Reading the interface between a minibinder and SdhE

A methionine sits amid the charged side chains of this site on the FAD assembly factor SdhE from Alphaproteobacteria, the target of a 90-residue minibinder. All structures and binding outcomes here are computer predictions, not measurements.

Target sequence: MVDTAETRRKRVVFRSHHTGMKENDILFGAFVDRHLPSLSDAEVEWLERLLMDHNDIDLNAWMTGKTPYPPELEHPVMQRLLNFQYIP

Starting binder: PPLSRRERRLQRRIRRRFLRIFLRIIRLLIRAIRTRRLTDEDAEEIRELLNQLFLLPMEDPNPEALRPIEEFVHTAFKNVLDANRERAAQ

That methionine is the target's Met52, and the binder reaches it with helices 2 and 3. Each trial makes one or more substitutions in the baseline, meaning the best binder so far, beginning with the starting design.

1. Does binding get worse or better with N51G + H74N? Worse, the prediction says. On helix 2, binder Asn51 hydrogen-bonds to target Arg11 and Arg15, whereas glycine offers only a backbone bond to Arg11. On helix 3, Asn74 makes hydrogen bonds but lacks His74's packing against target Arg15 and Met52. Either loss could be responsible.

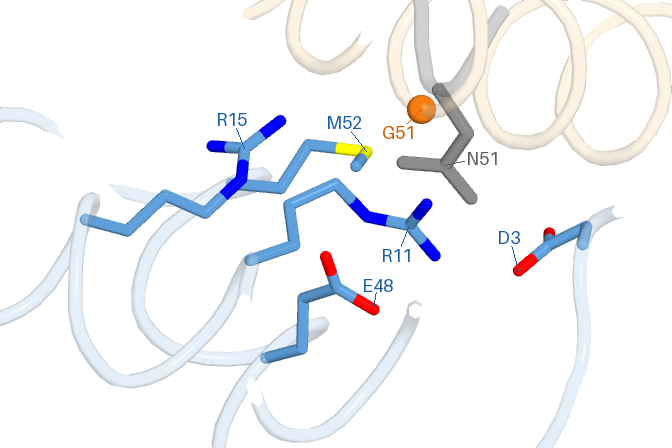
N51G near target Arg11 and Arg15, with the old side chain gray, the new one orange and target residues blue. Dashes in these pictures mark polar contacts in a single prediction; only those that persist from model to model count as bonds in the text.

2. What happens to binding with L81R? It is predicted to go down. Leu81, on binder helix 3, rests against target Asp53. Arginine keeps that contact and adds a salt bridge and a hydrogen bond to the aspartate's backbone. These look favorable, so the contacts do not explain the decline.

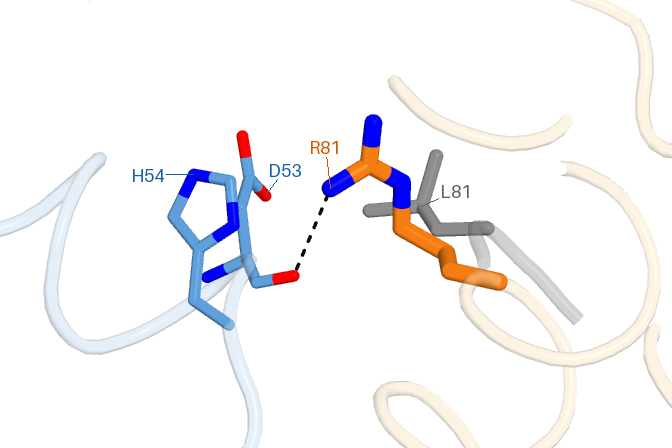
L81R beside target Asp53 and His54.

3. Would ordering E59I + R85T give you a better binder? No, a far worse one is expected. Ile59, on binder helix 2, still touches target Met1 but cannot make the glutamate's hydrogen bond to its backbone. On helix 3, the short Thr85 loses Arg85's hydrogen bond to target His54. This pair alone cannot separate the two losses.

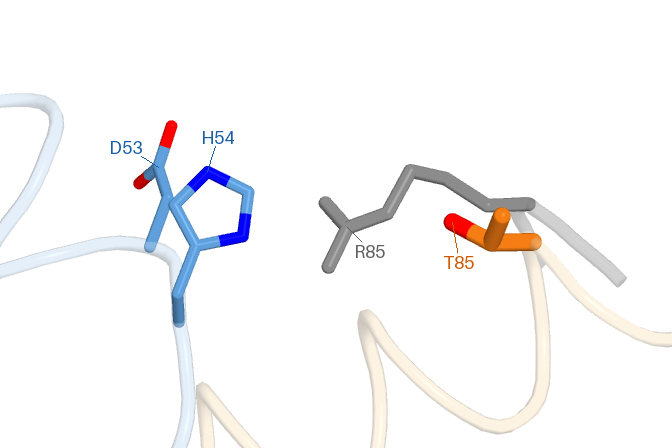
R85T with target Asp53 and His54.

4. Is N51I + L81Q neutral for binding? No, it is predicted to be highly detrimental. Binder Ile51 lies against target Asp3 and Arg11 without the hydrogen bonds to Arg11 and Arg15, while binder Gln81 preserves the contact with target Asp53. Lost polar bonding is a plausible cause, though neither substitution is tested alone.

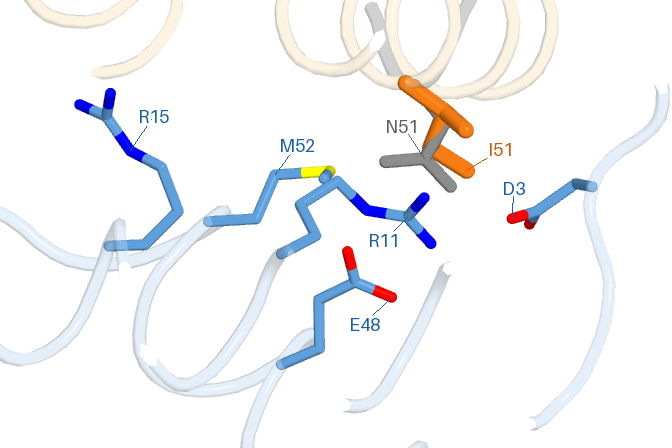
N51I among target Asp3, Arg11 and Arg15.

5. Does K78F undermine what the baseline does well? Yes, predicted binding falls sharply. Lys78, on binder helix 3, lies along target Met52 and His54 and donates hydrogen bonds to the backbone of Leu51 and His54. The variant cannot be placed reliably on the target, but a rigid ring may fit poorly where a flexible chain sat.

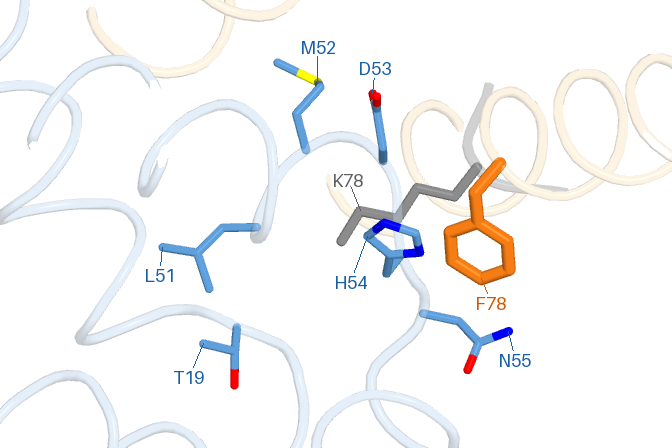
K78F near target Leu51, Met52 and His54.

6. Is binding worse or better with F54Q + H74P? Far worse, as modelled. In the baseline, Phe54 on binder helix 2 covers target Arg11 and Phe14, and binder His74 meets target Arg15 and Met52. No dependable complex emerges for the variant. Glutamine removes an aromatic surface and proline may distort helix 3, so either could contribute.

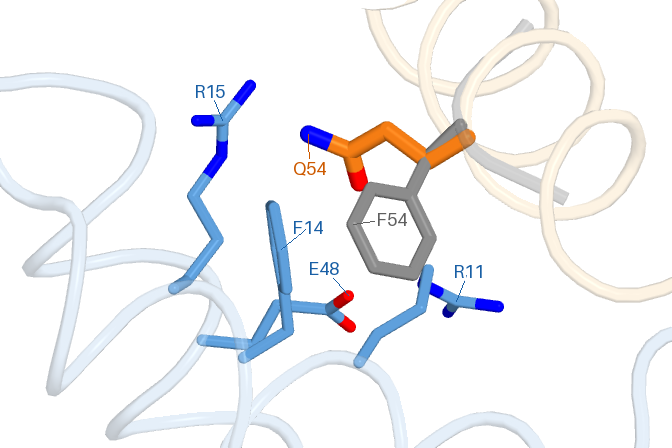
F54Q facing target Arg11 and Phe14.

7. What becomes of binding with N51E + K78L? It is expected to stay put, so the baseline stands. Binder Glu51 forms a salt bridge with target Arg11 but approaches the like charges of Asp3 and Glu48. Binder Leu78 gives up lysine's hydrogen bonds and nestles against target Asp53, His54 and Asn55. Gains and losses may cancel, and a charge at position 78 seems dispensable in this pairing.

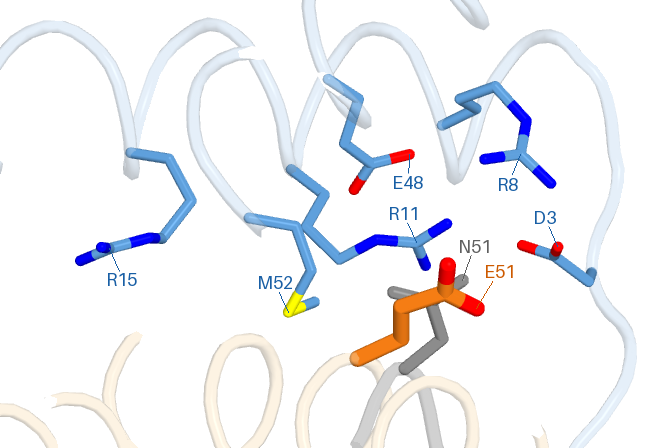
N51E among target Asp3, Arg11 and Glu48.

8. Would E59W + K78E be a better binder to order? No, it is computed to be much worse. Neither new side chain can be located with confidence. Binder Glu78 cannot donate lysine's hydrogen bonds and may be repelled by the target's acidic loop, though the bulky Trp59, replacing a partner of target Met1, could share the blame.

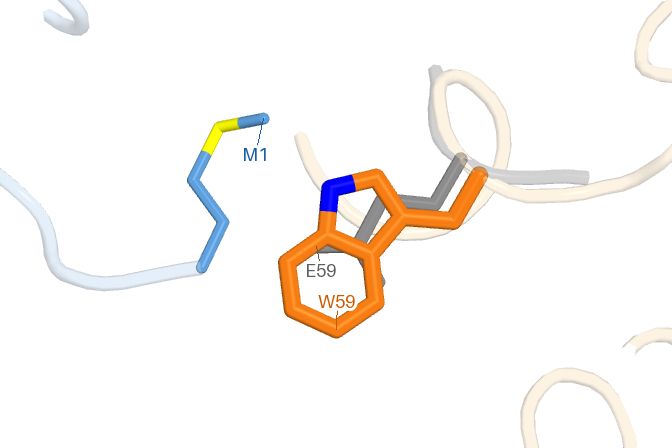
E59W near target Met1, with the variant laid onto the baseline's pose.

9. Is R47Y + L50Y a neutral change? No, it is very damaging to predicted binding. On binder helix 2, Arg47 and Leu50 both touch target Met52, and the arginine pairs with target Asp53. The variant's placement is uncertain, but two tyrosines remove the positive charge and may crowd the methionine.

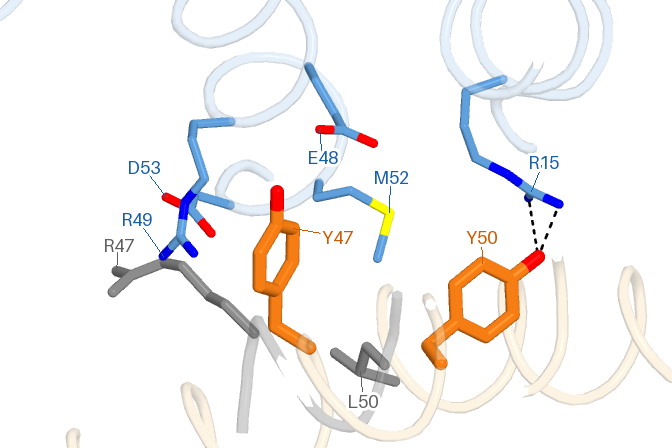
R47Y + L50Y with target Arg49, Met52 and Asp53.

10. Does D82R undermine the baseline's strengths? No, it builds on them, with a large predicted gain. Asp82, on binder helix 3, hydrogen-bonds to target Asn55 but sits near the negative Asp58. Arginine lies against that aspartate and forms a salt bridge, probably turning repulsion into attraction. Binder Phe77 also comes into contact with target Met52. D82R is carried forward into the baseline.

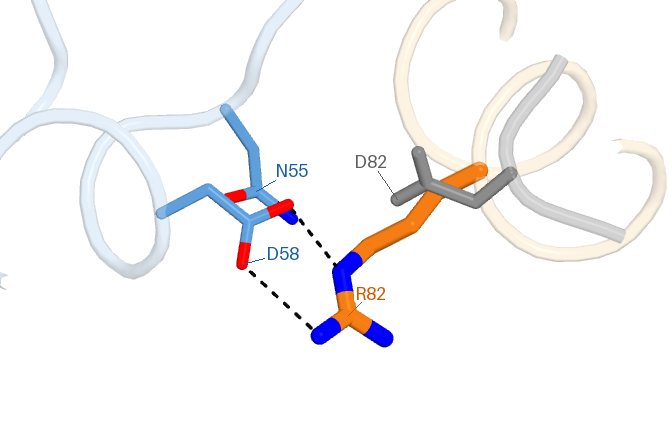
D82R beside target Asn55 and Asp58.

11. Does R67M make binding worse or better? Most likely neither, by prediction, and it is not kept. On binder helix 3, arginine and methionine both lean on target Phe14, which suggests that this contact needs a long side chain more than a charge.

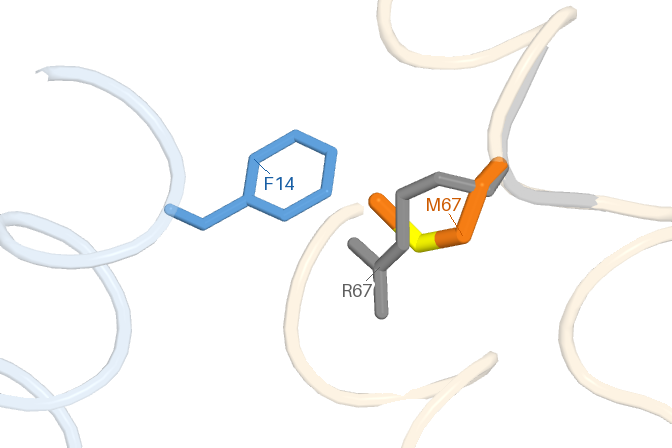
R67M next to target Phe14.

12. How does binding respond to L55D + E71D? It is computed to hold steady, leaving the baseline unchanged. On binder helix 2, Asp55 trades leucine's packing against target Asp3 and Thr7 for a salt bridge with Arg11, while sitting near Asp3's like charge. On helix 3, the shorter Asp71 loses touch with target Phe14. These effects may offset each other.

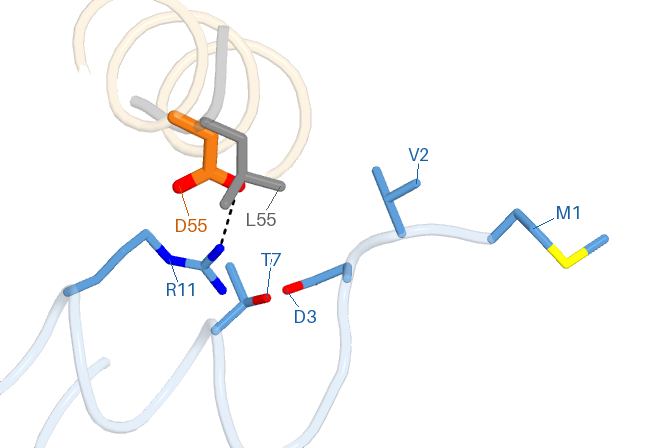
L55D with target Asp3, Thr7 and Arg11.

13. Would ordering R47I get you a better binder? No, the prediction is for a far worse one. Binder Ile47 still reaches target Met52 but loses the salt bridge to Asp53 and the packing against Arg49. Binder His74 and Lys78 also lose contacts with the methionine. Hydrophobic contact alone appears insufficient at position 47.

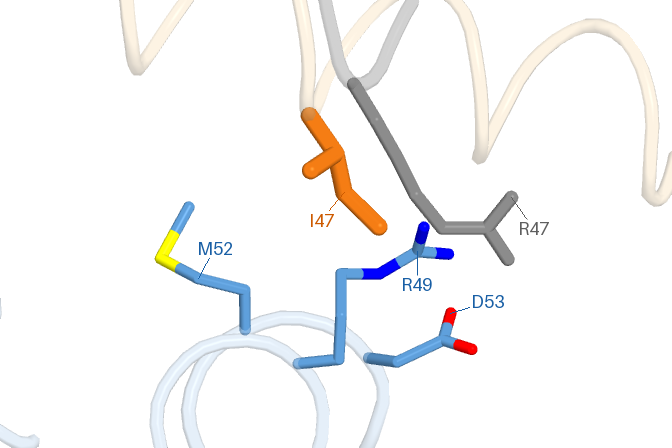
R47I near target Arg49, Met52 and Asp53.

14. Is R47E neutral as far as binding goes? No, it is modelled as severely detrimental. Binder Arg47 lies near target Arg49, so reversing its charge might seem helpful, but it also pairs with target Asp53, which glutamate would repel. With no trustworthy structure for the variant this remains an inference, although every replacement tried here removes that pairing.

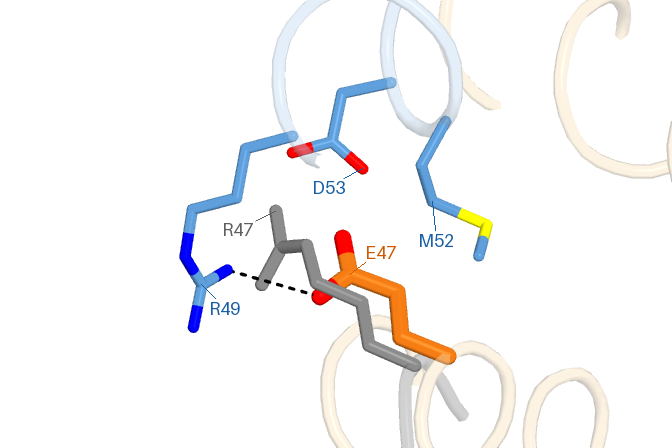
R47E with target Arg49, Met52 and Asp53.

15. Does E59Q undercut the baseline? No, it keeps pace in predicted binding, without replacing it. Binder Gln59 stays against target Met1 but drops the hydrogen bond to its backbone. That bond seems to matter little, which points tentatively toward R85T as the costlier substitution in trial 3.

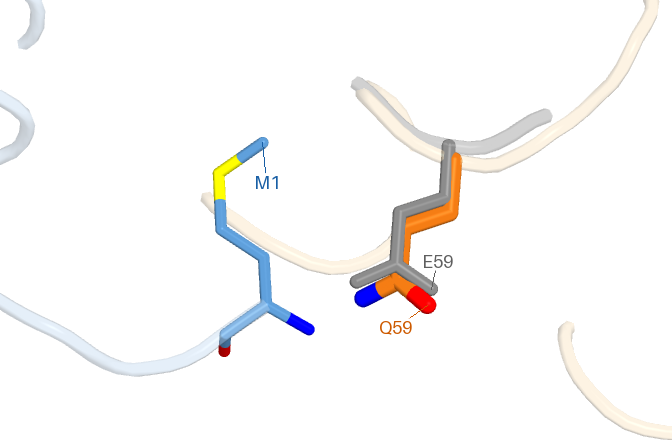
E59Q beside target Met1.

16. Does binding get worse or better with P57I + E71V? Better, according to the prediction. On binder helix 2, Pro57 has no lasting target contact, whereas isoleucine reaches target Phe14. Binder position 71 shifts from that ring to target His18, which binder Arg67 now also touches. Contacts with target Met1, Asp3 and Thr7 fall away. Better coverage of the two rings may explain the gain, and both substitutions join the baseline without separate credit.

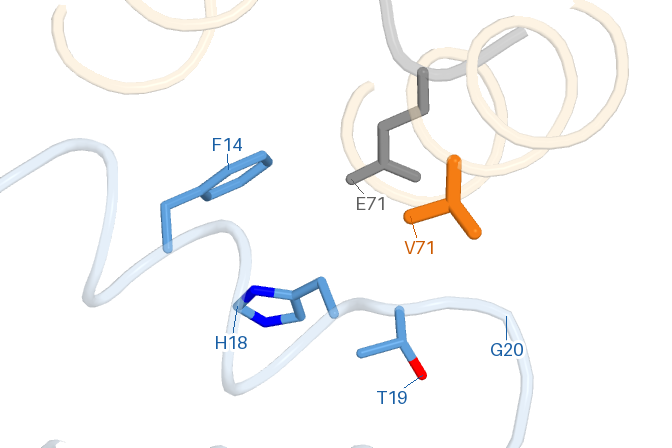
E71V near target Phe14 and His18.

17. What happens to binding with R67I + K78R? It is expected to stay level, and the pair is not kept. Binder Ile67 still covers target Phe14 and His18 but loses a hydrogen bond to the latter. Binder Arg78 retains the salt bridge that lysine now makes with target Asp56 and bonds to the backbone of Thr19 and His54. Binder Leu50 and Asn51 lose hydrogen bonds to target Arg15, perhaps offsetting those additions.

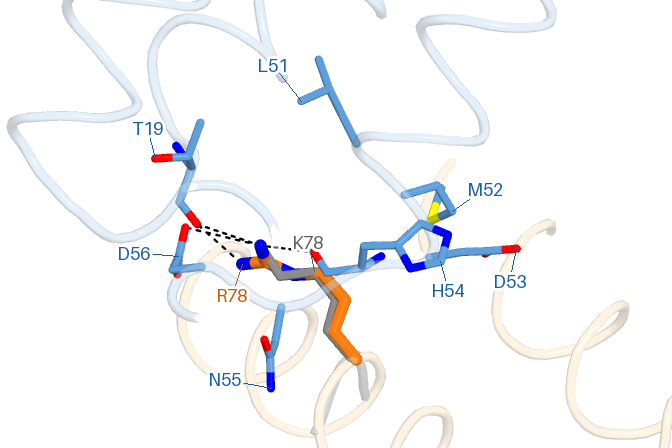
K78R among target Thr19, His54 and Asp56.

18. Would V71Y give you a better binder than you have now? No, a worse one is predicted. Binder Val71 sits against target His18, while the larger tyrosine meets Gly20 instead. Binder Ile57 and Glu70 both lose contact with target Phe14, suggesting that the added bulk unsettles neighboring packing.

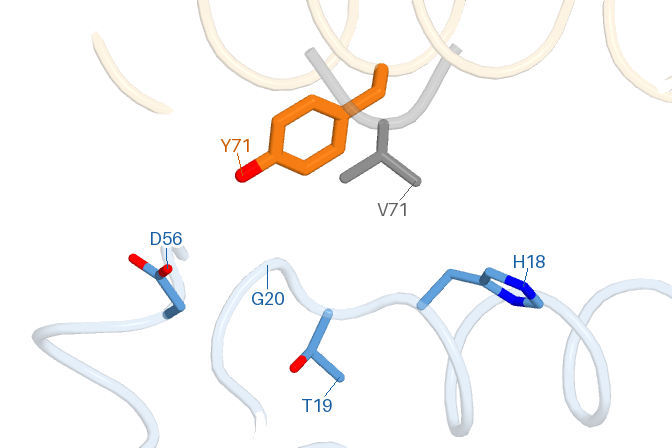
V71Y with target His18 and Gly20.

19. Is F54K + N79Y a neutral change? No, computed binding is far worse. In the baseline, binder Phe54 lies against target Lys10, Arg11 and Phe14, and Asn79 on binder helix 3 hydrogen-bonds to target Asn55. The variant has no reliable bound arrangement. Lysine would bring positive charge to an already positive patch, but the tyrosine could also be at fault.

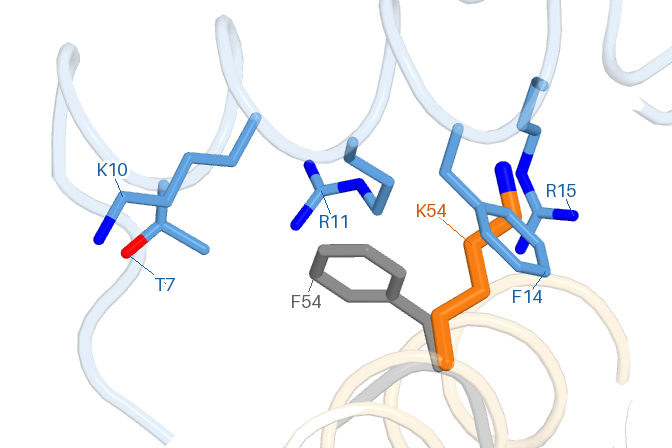
F54K near target Lys10, Arg11 and Phe14, with the variant laid onto the baseline's pose.

The best design overall comes from trial 16 and carries P57I + E71V + D82R. It is predicted to bind far better than the start, and its interface is modelled with confidence.

Final binder: PPLSRRERRLQRRIRRRFLRIFLRIIRLLIRAIRTRRLTDEDAEEIRELLNQLFLLIMEDPNPEALRPIEVFVHTAFKNVLRANRERAAQ

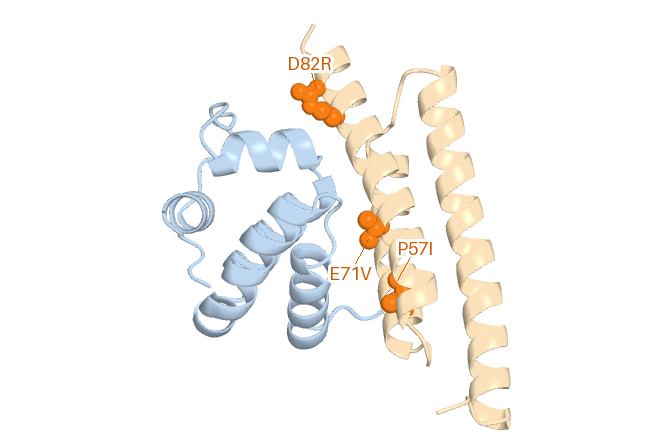
The whole final complex, with the target pale blue, the binder pale orange and side chains that differ from the start as orange spheres.

What does this target want from a binder? The predictions most clearly favor positive charge facing its acidic loop, with binder Arg47 paired to target Asp53 and binder Arg82 to target Asp58. Charge does not help everywhere, since binder position 81 does better with leucine than arginine. Position 78 appears to suit a flexible chain such as lysine, with arginine and leucine tolerated in the pairs tried.

The favored design also surrounds target Met52 with binder Leu50, His74 and Phe77, covers target Phe14 with the aromatic Phe54 and aliphatic Ile57, and meets target His18 with the compact Val71. Binder Asn51 supplies hydrogen bonds to target Arg11 and Arg15, as binder Arg85 does to target His54. Support for these roles comes mostly from modelled contacts and paired substitutions, so it is less direct. Binder positions 59 and 67 allow some variation.

The predictions argue against removing the positive charge at binder position 47 or placing large aromatic rings at 71 or 78. More tentatively, they disfavor an acid at 78, a polar replacement for Phe54 and a proline at 74.